The target is a deazaflavin-dependent oxidoreductase of the nitroreductase family, from Candidatus Binatus sp.: MASKSFKRLRRVGDRQTLRLTHYGRKTGRPYDVTIWYLVDDDRLYLVSANAARNWVRNVKVRPAISLRVGDEVFDGNVRAITDAQEREKVNRLVERKYWFVIPILRLGRLLRLGRFFASIGIIRDNSIAFEVILADD

The starting design is a 77-residue minibinder: SELDAIIAAMESLKIMLTSKTEEEAVRKVKKVIKKYKQPFTEKQIRNGVRGFFDNPKGPFVEFGDDAKAAEPLKLFQ

Here is the predicted structure of the unmutated complex.
């Protein structure tokens, strides 16, 4: 049975991104960022192709977060996805939701190798995923 | 193949940029997905097309660097 929070999330409908509020690990100051997310069944996932992003570092230390999806705000806590099968499920969800972006992003990373030999400054990405455990309404 | 996925994604993006309506885009993108044998359902295609029409920049947030974050971390620089 879906929680009240997940029922409210479903009523918002699918969006391409959400607005995450994360907290600086030393200062506790709030910061907002627009990121990818996925909903499957009664589970909510946050993902990035680059685990070095500031929001990823912050939520690893301060997992309490706030999310805005459309006009609705949700509170929750993240947990990192470390199980291989769960991560593979999330990877498939990412590829299905962002199907027209993922191949282009991968091509851009391949072209960075060419730009690396011609210029410098390539940032190596690594992907990461979290589940958000929504606070119930 | 990976090349087919890249071509399908680029053709789909062109269709979404040039179609006047969401339904026109869905119809044309479905043909591209079938042509390049990509494993996406009609629901997935419609959701992607609608998302693009609602906010064309949203799907591409992962192309930017971390400059959008206000967090002042400089490690790995």
């Amino acid at each position: 049975m879906a929680s009240k929070s997940f029922k409210r999330l479903r009523r918002v409908g699918d969006r391409q991104t959400l607005r995450l509020t994360h907290y600086g690990r030393k200062t506790g100051r709030p910061y907002d960022v627009t990121i990818w997310y996925l909903v499957d069944d009664d589970r909510l996932y946050l993902v990035s192709a680059n685990a070095a992003r500031n929001w990823v570092r912050n939520v690893k230390v301060r997992p309490a977060i706030s999310l805005r999806v459309g006009d609705e705000v949700f509170d929750g806590n993240v947990r990192a996805i470390t199980d291989a099968q769960e991560r593979e499920k999330v990877n498939r969800l990412v590829e299905r939701k962002y199907w027209f972006v993922i191949p282009i992003l991968r091509l851009g990373r391949l072209l960075r190798l060419g730009r690396f030999f011609a210029s410098i400054g390539i940032i190596r990405d690594n992907s990461i995923a979290f589940e958000v455990i929504l606070a119930d309404d | 193949s990976e090349l087919d996925a890249i071509i399908a994604a680029m053709e789909s993006l062109k269709i979404m940029l040039t179609s006047k309506t969401e339904e026109e885009a869905v119809r044309k993108v479905k043909k591209v997905i079938k042509k390049y044998k990509q494993p996406f359902t009609e629901k997935q295609i419609r959701n992607g097309v609608r998302g693009f029409f609602d906010n064309p920049k949203g799907p591409f947030v992962e192309f930017g660097d971390d400059a959008k974050a206000a967090e002042p971390l400089k490690l790995f620089q």

The site has two parts. One is a hydrophobic stretch of the target made of Trp99, Phe100, Val101, Pro103, Ile104, Leu105 and Leu107. The other is more polar, with Gln16, Thr17, Ser48 and Arg53 alongside Trp36. The binder lays its first helix on the hydrophobic stretch, while the loop after its third helix spans both parts. All structures and outcomes here come from computational prediction, not from measurement.

With P59D installed, the binder is predicted to be far inferior to the starting design. The binder's Pro59 rests against target Gln16 and Phe100, and its backbone hydrogen-bonds to Trp36. The variant cannot be placed reliably on the target, but aspartate presumably both loosens the loop and brings a charge up to an aromatic ring.

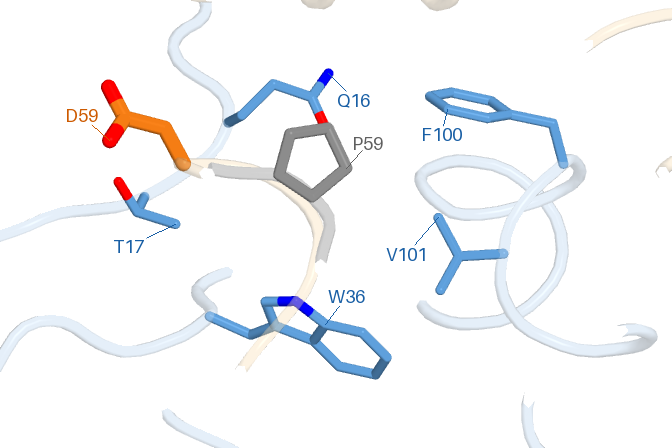
P59D laid onto the earlier design's pose near target Gln16, Trp36 and Phe100, with the old side chain gray, the new one orange and target residues blue. The close-ups each come from a single predicted structure, whose polar contacts are dashed; the discussion ignores those that don't recur across predictions.

There is reason to expect that E62F makes binding weaker. In the same binder loop, Glu62 lies against target Trp36, hydrogen-bonds to Ser48 and the backbone of Ala49, and holds Arg53 through a salt bridge and a backbone hydrogen bond. The variant has no trustworthy pose, but phenylalanine can supply none of the carboxylate's polar interactions, which is the likely cost.

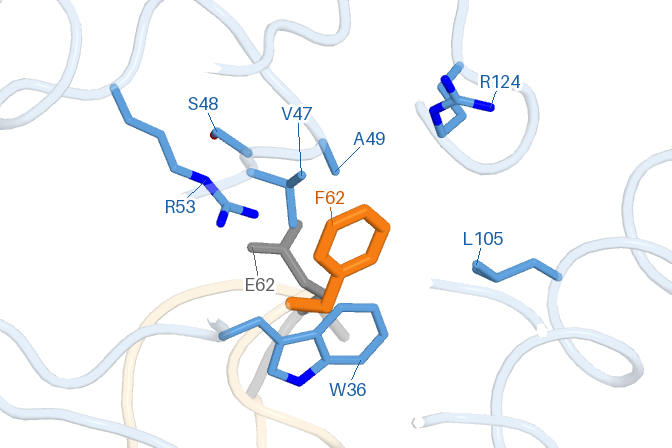
E62F among target Trp36, Ser48, Ala49 and Arg53.

E71A, in the binder's fourth helix, leaves predicted binding about as it is. Glu71 only grazes target Tyr31, and alanine makes no lasting contact, so there seems little to lose. The starting design remains the best so far.

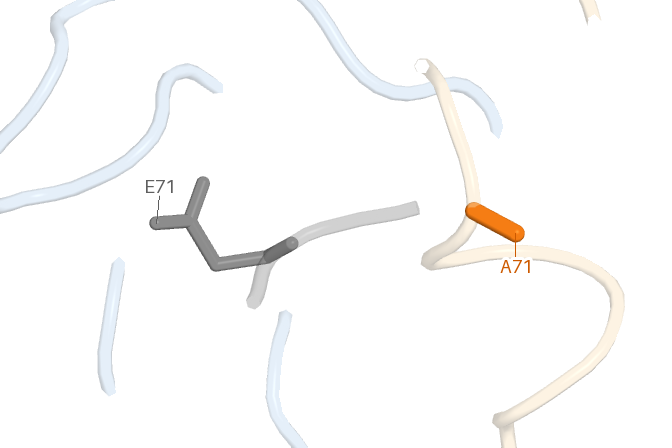
E71A, with the old binder laid onto the new pose and no target residue close enough to draw.

The prediction for F52D is a large loss of binding. Phe52, in the binder's third helix, sits against target Phe100. No dependable pose emerges with aspartate, but a carboxylate is costly to strip of water and would make a poor partner for that ring.

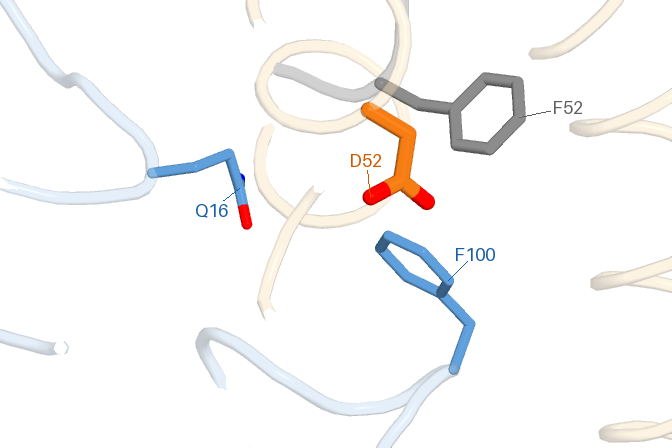
F52D laid onto the earlier design's pose, beside target Gln16 and Phe100.

With F40V in place, the design is expected to be a superior binder. The binder's Phe40, in the loop before the third helix, contacts target Trp99, and valine does too. The contacts alone do not explain the gain, though a compact hydrophobic group may fit more easily beside the bulky indole. This variant becomes the best design so far.

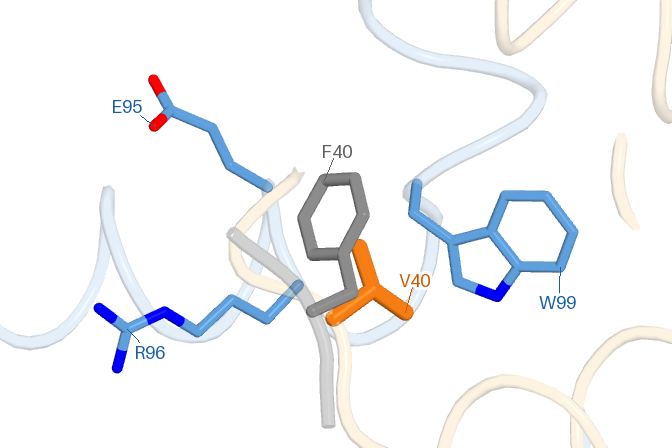
F40V with target Glu95, Arg96 and Trp99.

Added to that design, K43H is expected to make binding neither stronger nor weaker. Lysine and histidine alike only brush target Asp14 from the third helix. The pose moves, and binder Glu62 and Gly64 lose their backbone hydrogen bonds to target Arg53, apparently at little net cost. The substitution is not kept.

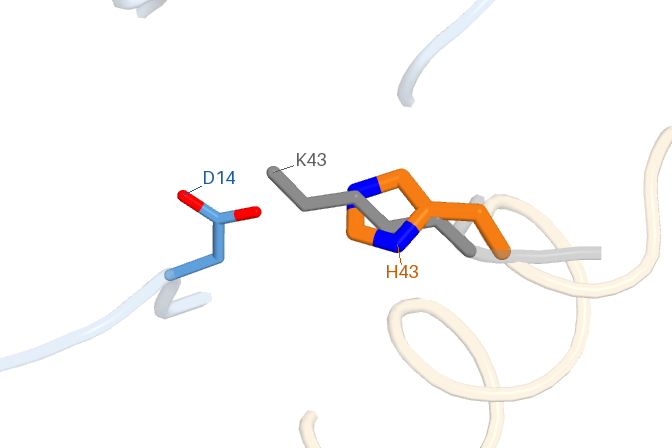
K43H beside target Asp14.

E62T, in the binder's interface loop, weakens predicted binding. Threonine retains the contact with target Trp36 and the backbone hydrogen bond to Arg53, but gives up the salt bridge and the bonds to Ser48 and Ala49. The binder also shifts, parting its Ala9 from target Ile104 and its Val61 from target Thr17. Together with E62F, this suggests that the position needs glutamate's charge and reach.

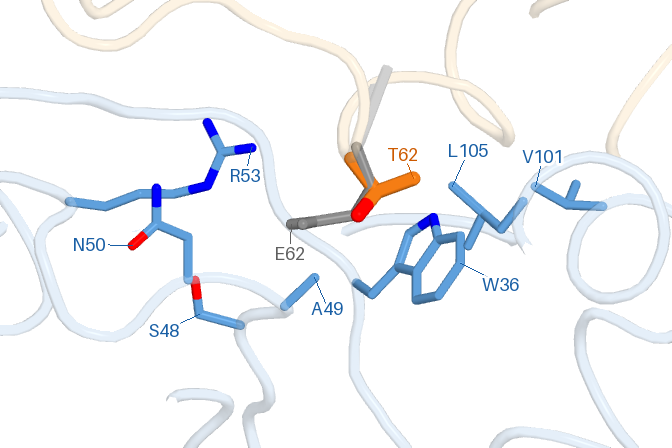
E62T with target Trp36, Ser48, Ala49 and Arg53.

For S12F, the computed result is a loss of affinity. Ser12, in the binder's first helix, touches target Trp99, and phenylalanine reaches Phe100 as well. But the pose changes: binder Met16 and Phe60 come away from target Phe100, and binder Val29 from target Trp99. The large ring probably wins its extra contact by displacing its neighbours.

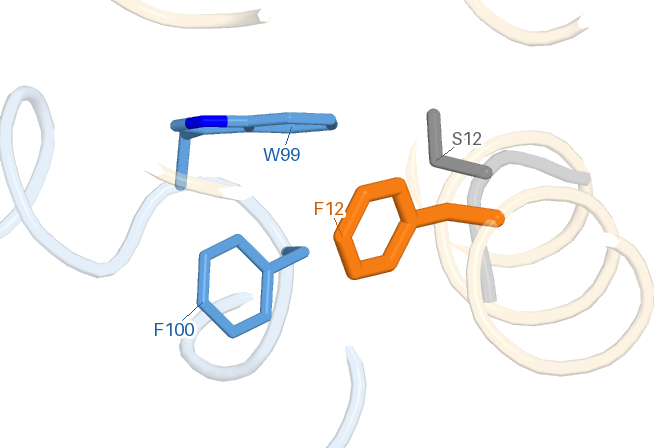
S12F next to target Trp99 and Phe100.

Carrying K74D, the binder is modelled as about equivalent to the best design so far. Neither lysine nor aspartate at this fourth-helix position holds a contact with the target, which may be why reversing the charge matters little. The pose shifts and binder Phe60 leaves target Phe100 without evident penalty. Lys74 stays.

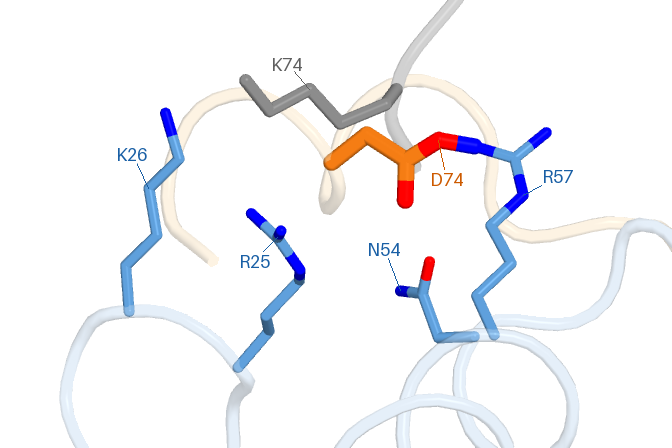
K74D with target Arg25, Lys26, Asn54 and Arg57.

There is reason to expect that K74F makes binding much weaker. Phenylalanine finds no stable partner on the target either, yet the binder moves and its Phe63 loses target Ile104. The contacts do not account for so large a drop. Since aspartate is tolerated, an indirect effect of the aromatic group on the binder's conformation is more plausible than a need for positive charge.

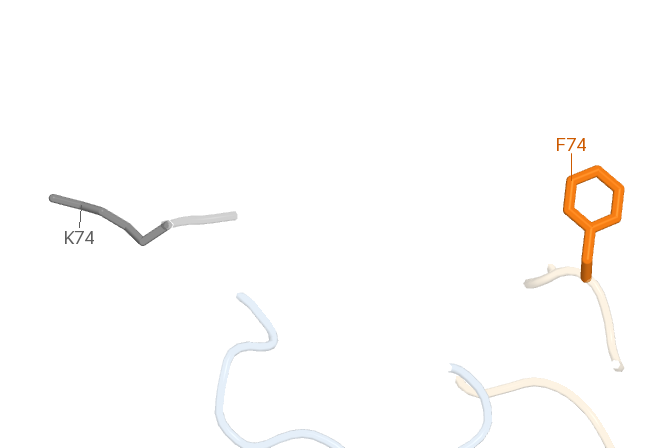
K74F, with the old binder superposed on the new pose and no target residue within drawing range.

K68D, also in the fourth helix, leaves modelled binding essentially unchanged. Lys68 skims target Asn54, whereas aspartate has no regular partner. Elsewhere, binder Asp54 gains a salt bridge to target Arg15 and binder Val61 meets target Thr34, while binder Phe60 loses target Phe100. These exchanges bring no net benefit, and K68D is not carried forward.

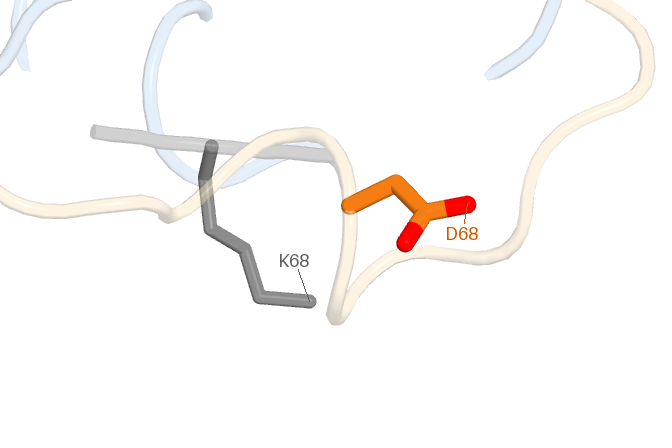
K68D, with the old binder laid onto the new pose and no target residue near enough to show.

The prediction for F52V is a gain in binding. Valine keeps the contact that the binder's Phe52 makes with target Phe100, and binder Met16 now reaches target Trp99 too. Set beside F52D, this suggests that the position needs a nonpolar side chain, and that one of moderate size lets nearby residues settle closer. The best design so far now carries F40V and F52V.

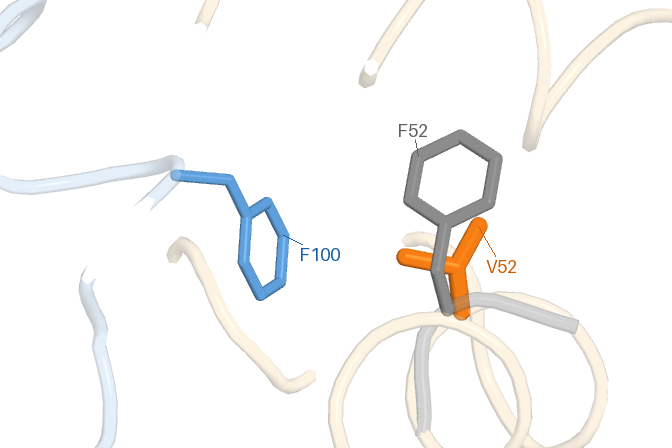
F52V against target Phe100.

With P72Y added, the binder is predicted to be superior. Pro72, in its fourth helix, scarcely reaches target Tyr31, and tyrosine makes no persistent contact, so the effect looks indirect, perhaps from relieving a proline's constraint on the helix. In the altered pose, binder Leu13 meets target Phe100 and binder Asn55 hydrogen-bonds to target Thr17. The backbone hydrogen bond to target Trp36 passes from binder Pro59 to Gly58, and binder Phe60 leaves target Val101. P72Y joins the best design so far.

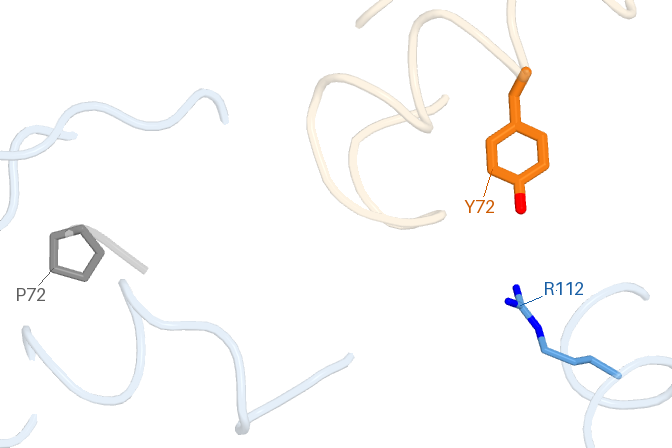
P72Y and target Arg112, with the old binder laid onto the new pose.

G64H is expected to make binding neither tighter nor looser. The backbone of binder Gly64 hydrogen-bonds to target Arg53, while histidine makes only glancing contact with it. As with K43H, that bond appears dispensable. Glycine is retained.

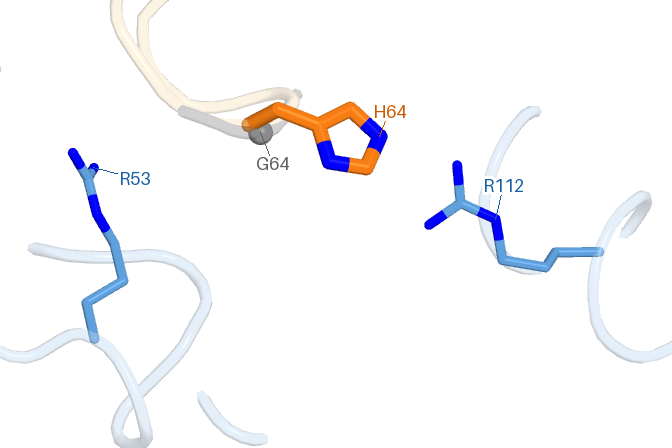
G64H with target Arg53 and Arg112.

P59L, in the interface loop, greatly weakens computed binding. Leucine still reaches target Phe100 but lacks proline's contact with Gln16, and binder Val61 trades target Trp36 for Thr34. With both aspartate and leucine faring badly, hydrophobicity alone seems insufficient, and proline's ring probably sets the shape of the loop.

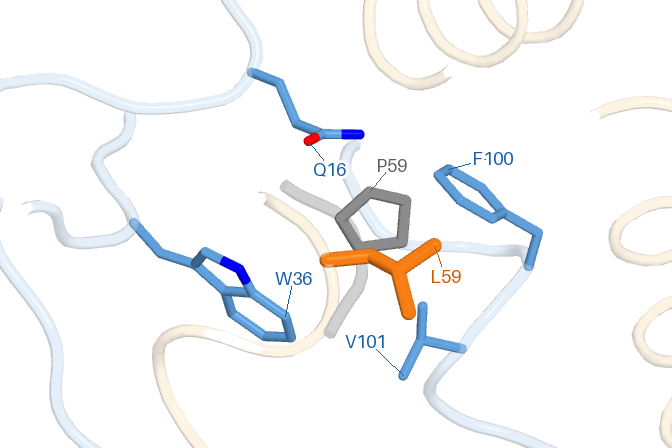
P59L among target Gln16, Trp36, Phe100 and Val101.

For G58P, the forecast is a large loss of affinity. Proline touches target Thr17 but forfeits the backbone hydrogen bond from binder Gly58 to target Trp36. Binder Asn55 also loses its bond to target Thr17, and binder Pro59 its contact with target Gln16. Proline cannot adopt many of the backbone angles open to glycine, so it likely distorts this turn.

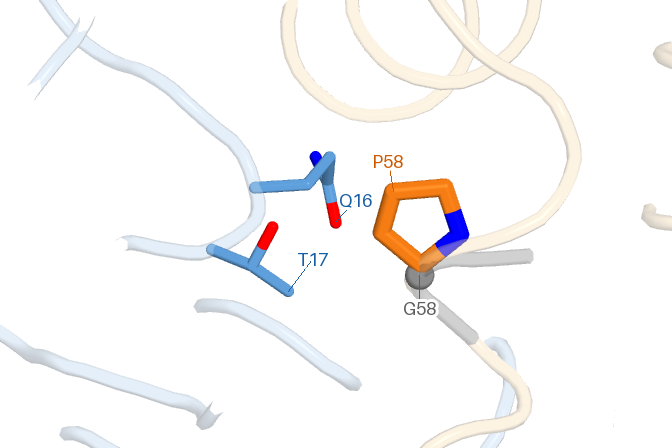
G58P beside target Gln16 and Thr17.

With V52G installed, the design is expected to be a far poorer binder. Its Val52 lies against target Phe100, whereas glycine merely grazes Gln16. Binder Gly48 gains a backbone hydrogen bond to target Gln16, but binder Phe63 loses target Ile104. Removing the side chain probably leaves a gap in the hydrophobic packing and may also destabilize the third helix.

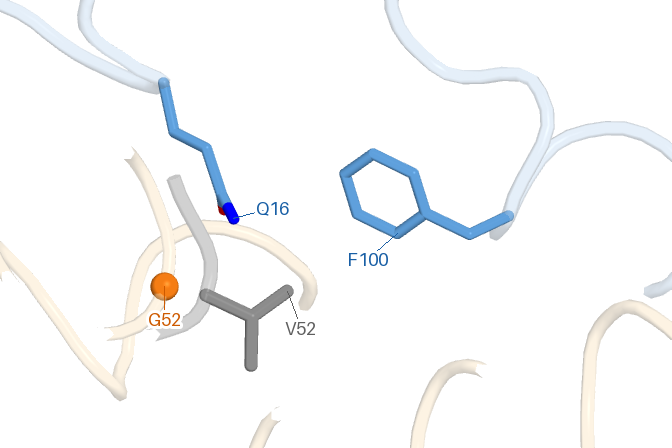
V52G with target Gln16 and Phe100.

There is reason to expect that A9G makes binding weaker. Ala9, in the binder's first helix, nestles among target Phe100, Pro103 and Ile104, and glycine keeps only faint contact with Phe100 and Ile104. The single methyl group seems to fill a small hollow, and alanine is also the better helix former.

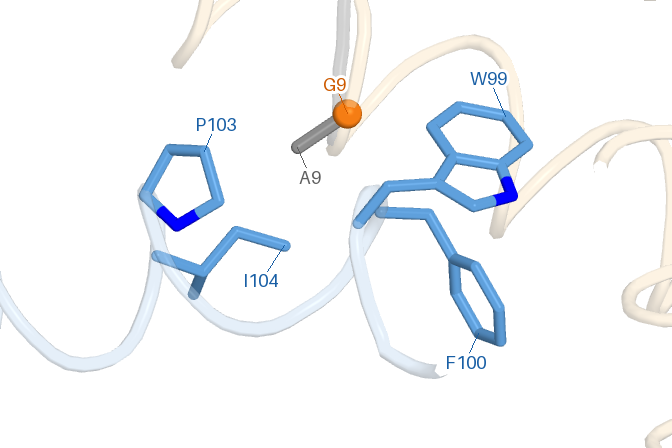
A9G among target Trp99, Phe100, Pro103 and Ile104.

The best design overall carries F40V, F52V and P72Y, and is predicted to bind far better than the start, with a confidently modelled interface: SELDAIIAAMESLKIMLTSKTEEEAVRKVKKVIKKYKQPVTEKQIRNGVRGVFDNPKGPFVEFGDDAKAAEYLKLFQ

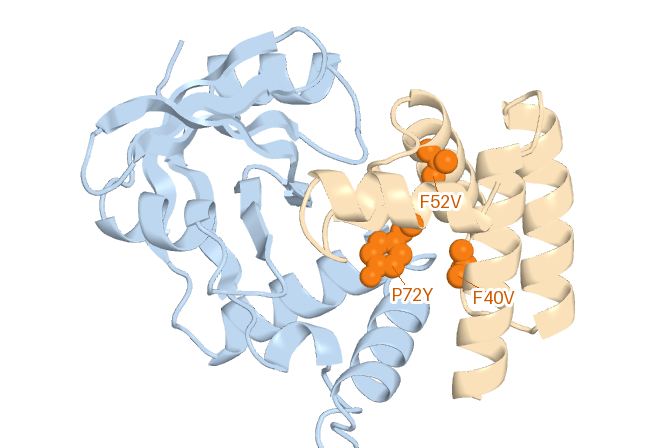
The whole final complex, with the target pale blue, the binder pale orange and the side chains that differ from the start as orange spheres.

Against this target, the predictions favor a close-fitting, largely nonpolar surface over the hydrophobic stretch. In the binder, that means valine at position 40 against target Trp99, valine at 52 against target Phe100, and alanine at 9 among target Phe100, Pro103 and Ile104. Binder Leu13, Met16 and Phe63 add to this surface, though none is varied here. Size matters in both directions: phenylalanine does worse than the smaller residue at binder positions 12, 40 and 52, while glycine at 9 or 52 and aspartate at 52 are also best avoided.

On the polar side, the predictions favor a binder loop that keeps Gly58 and Pro59, apparently for their backbone geometry, and Glu62, whose carboxylate engages target Arg53 and the backbone of Ala49. The binder's fourth helix makes little direct contact and tolerates the charge changes tried at 68, 71 and 74. It still influences the modelled pose, and there the predictions prefer tyrosine to proline at 72 and strongly disfavor phenylalanine at 74.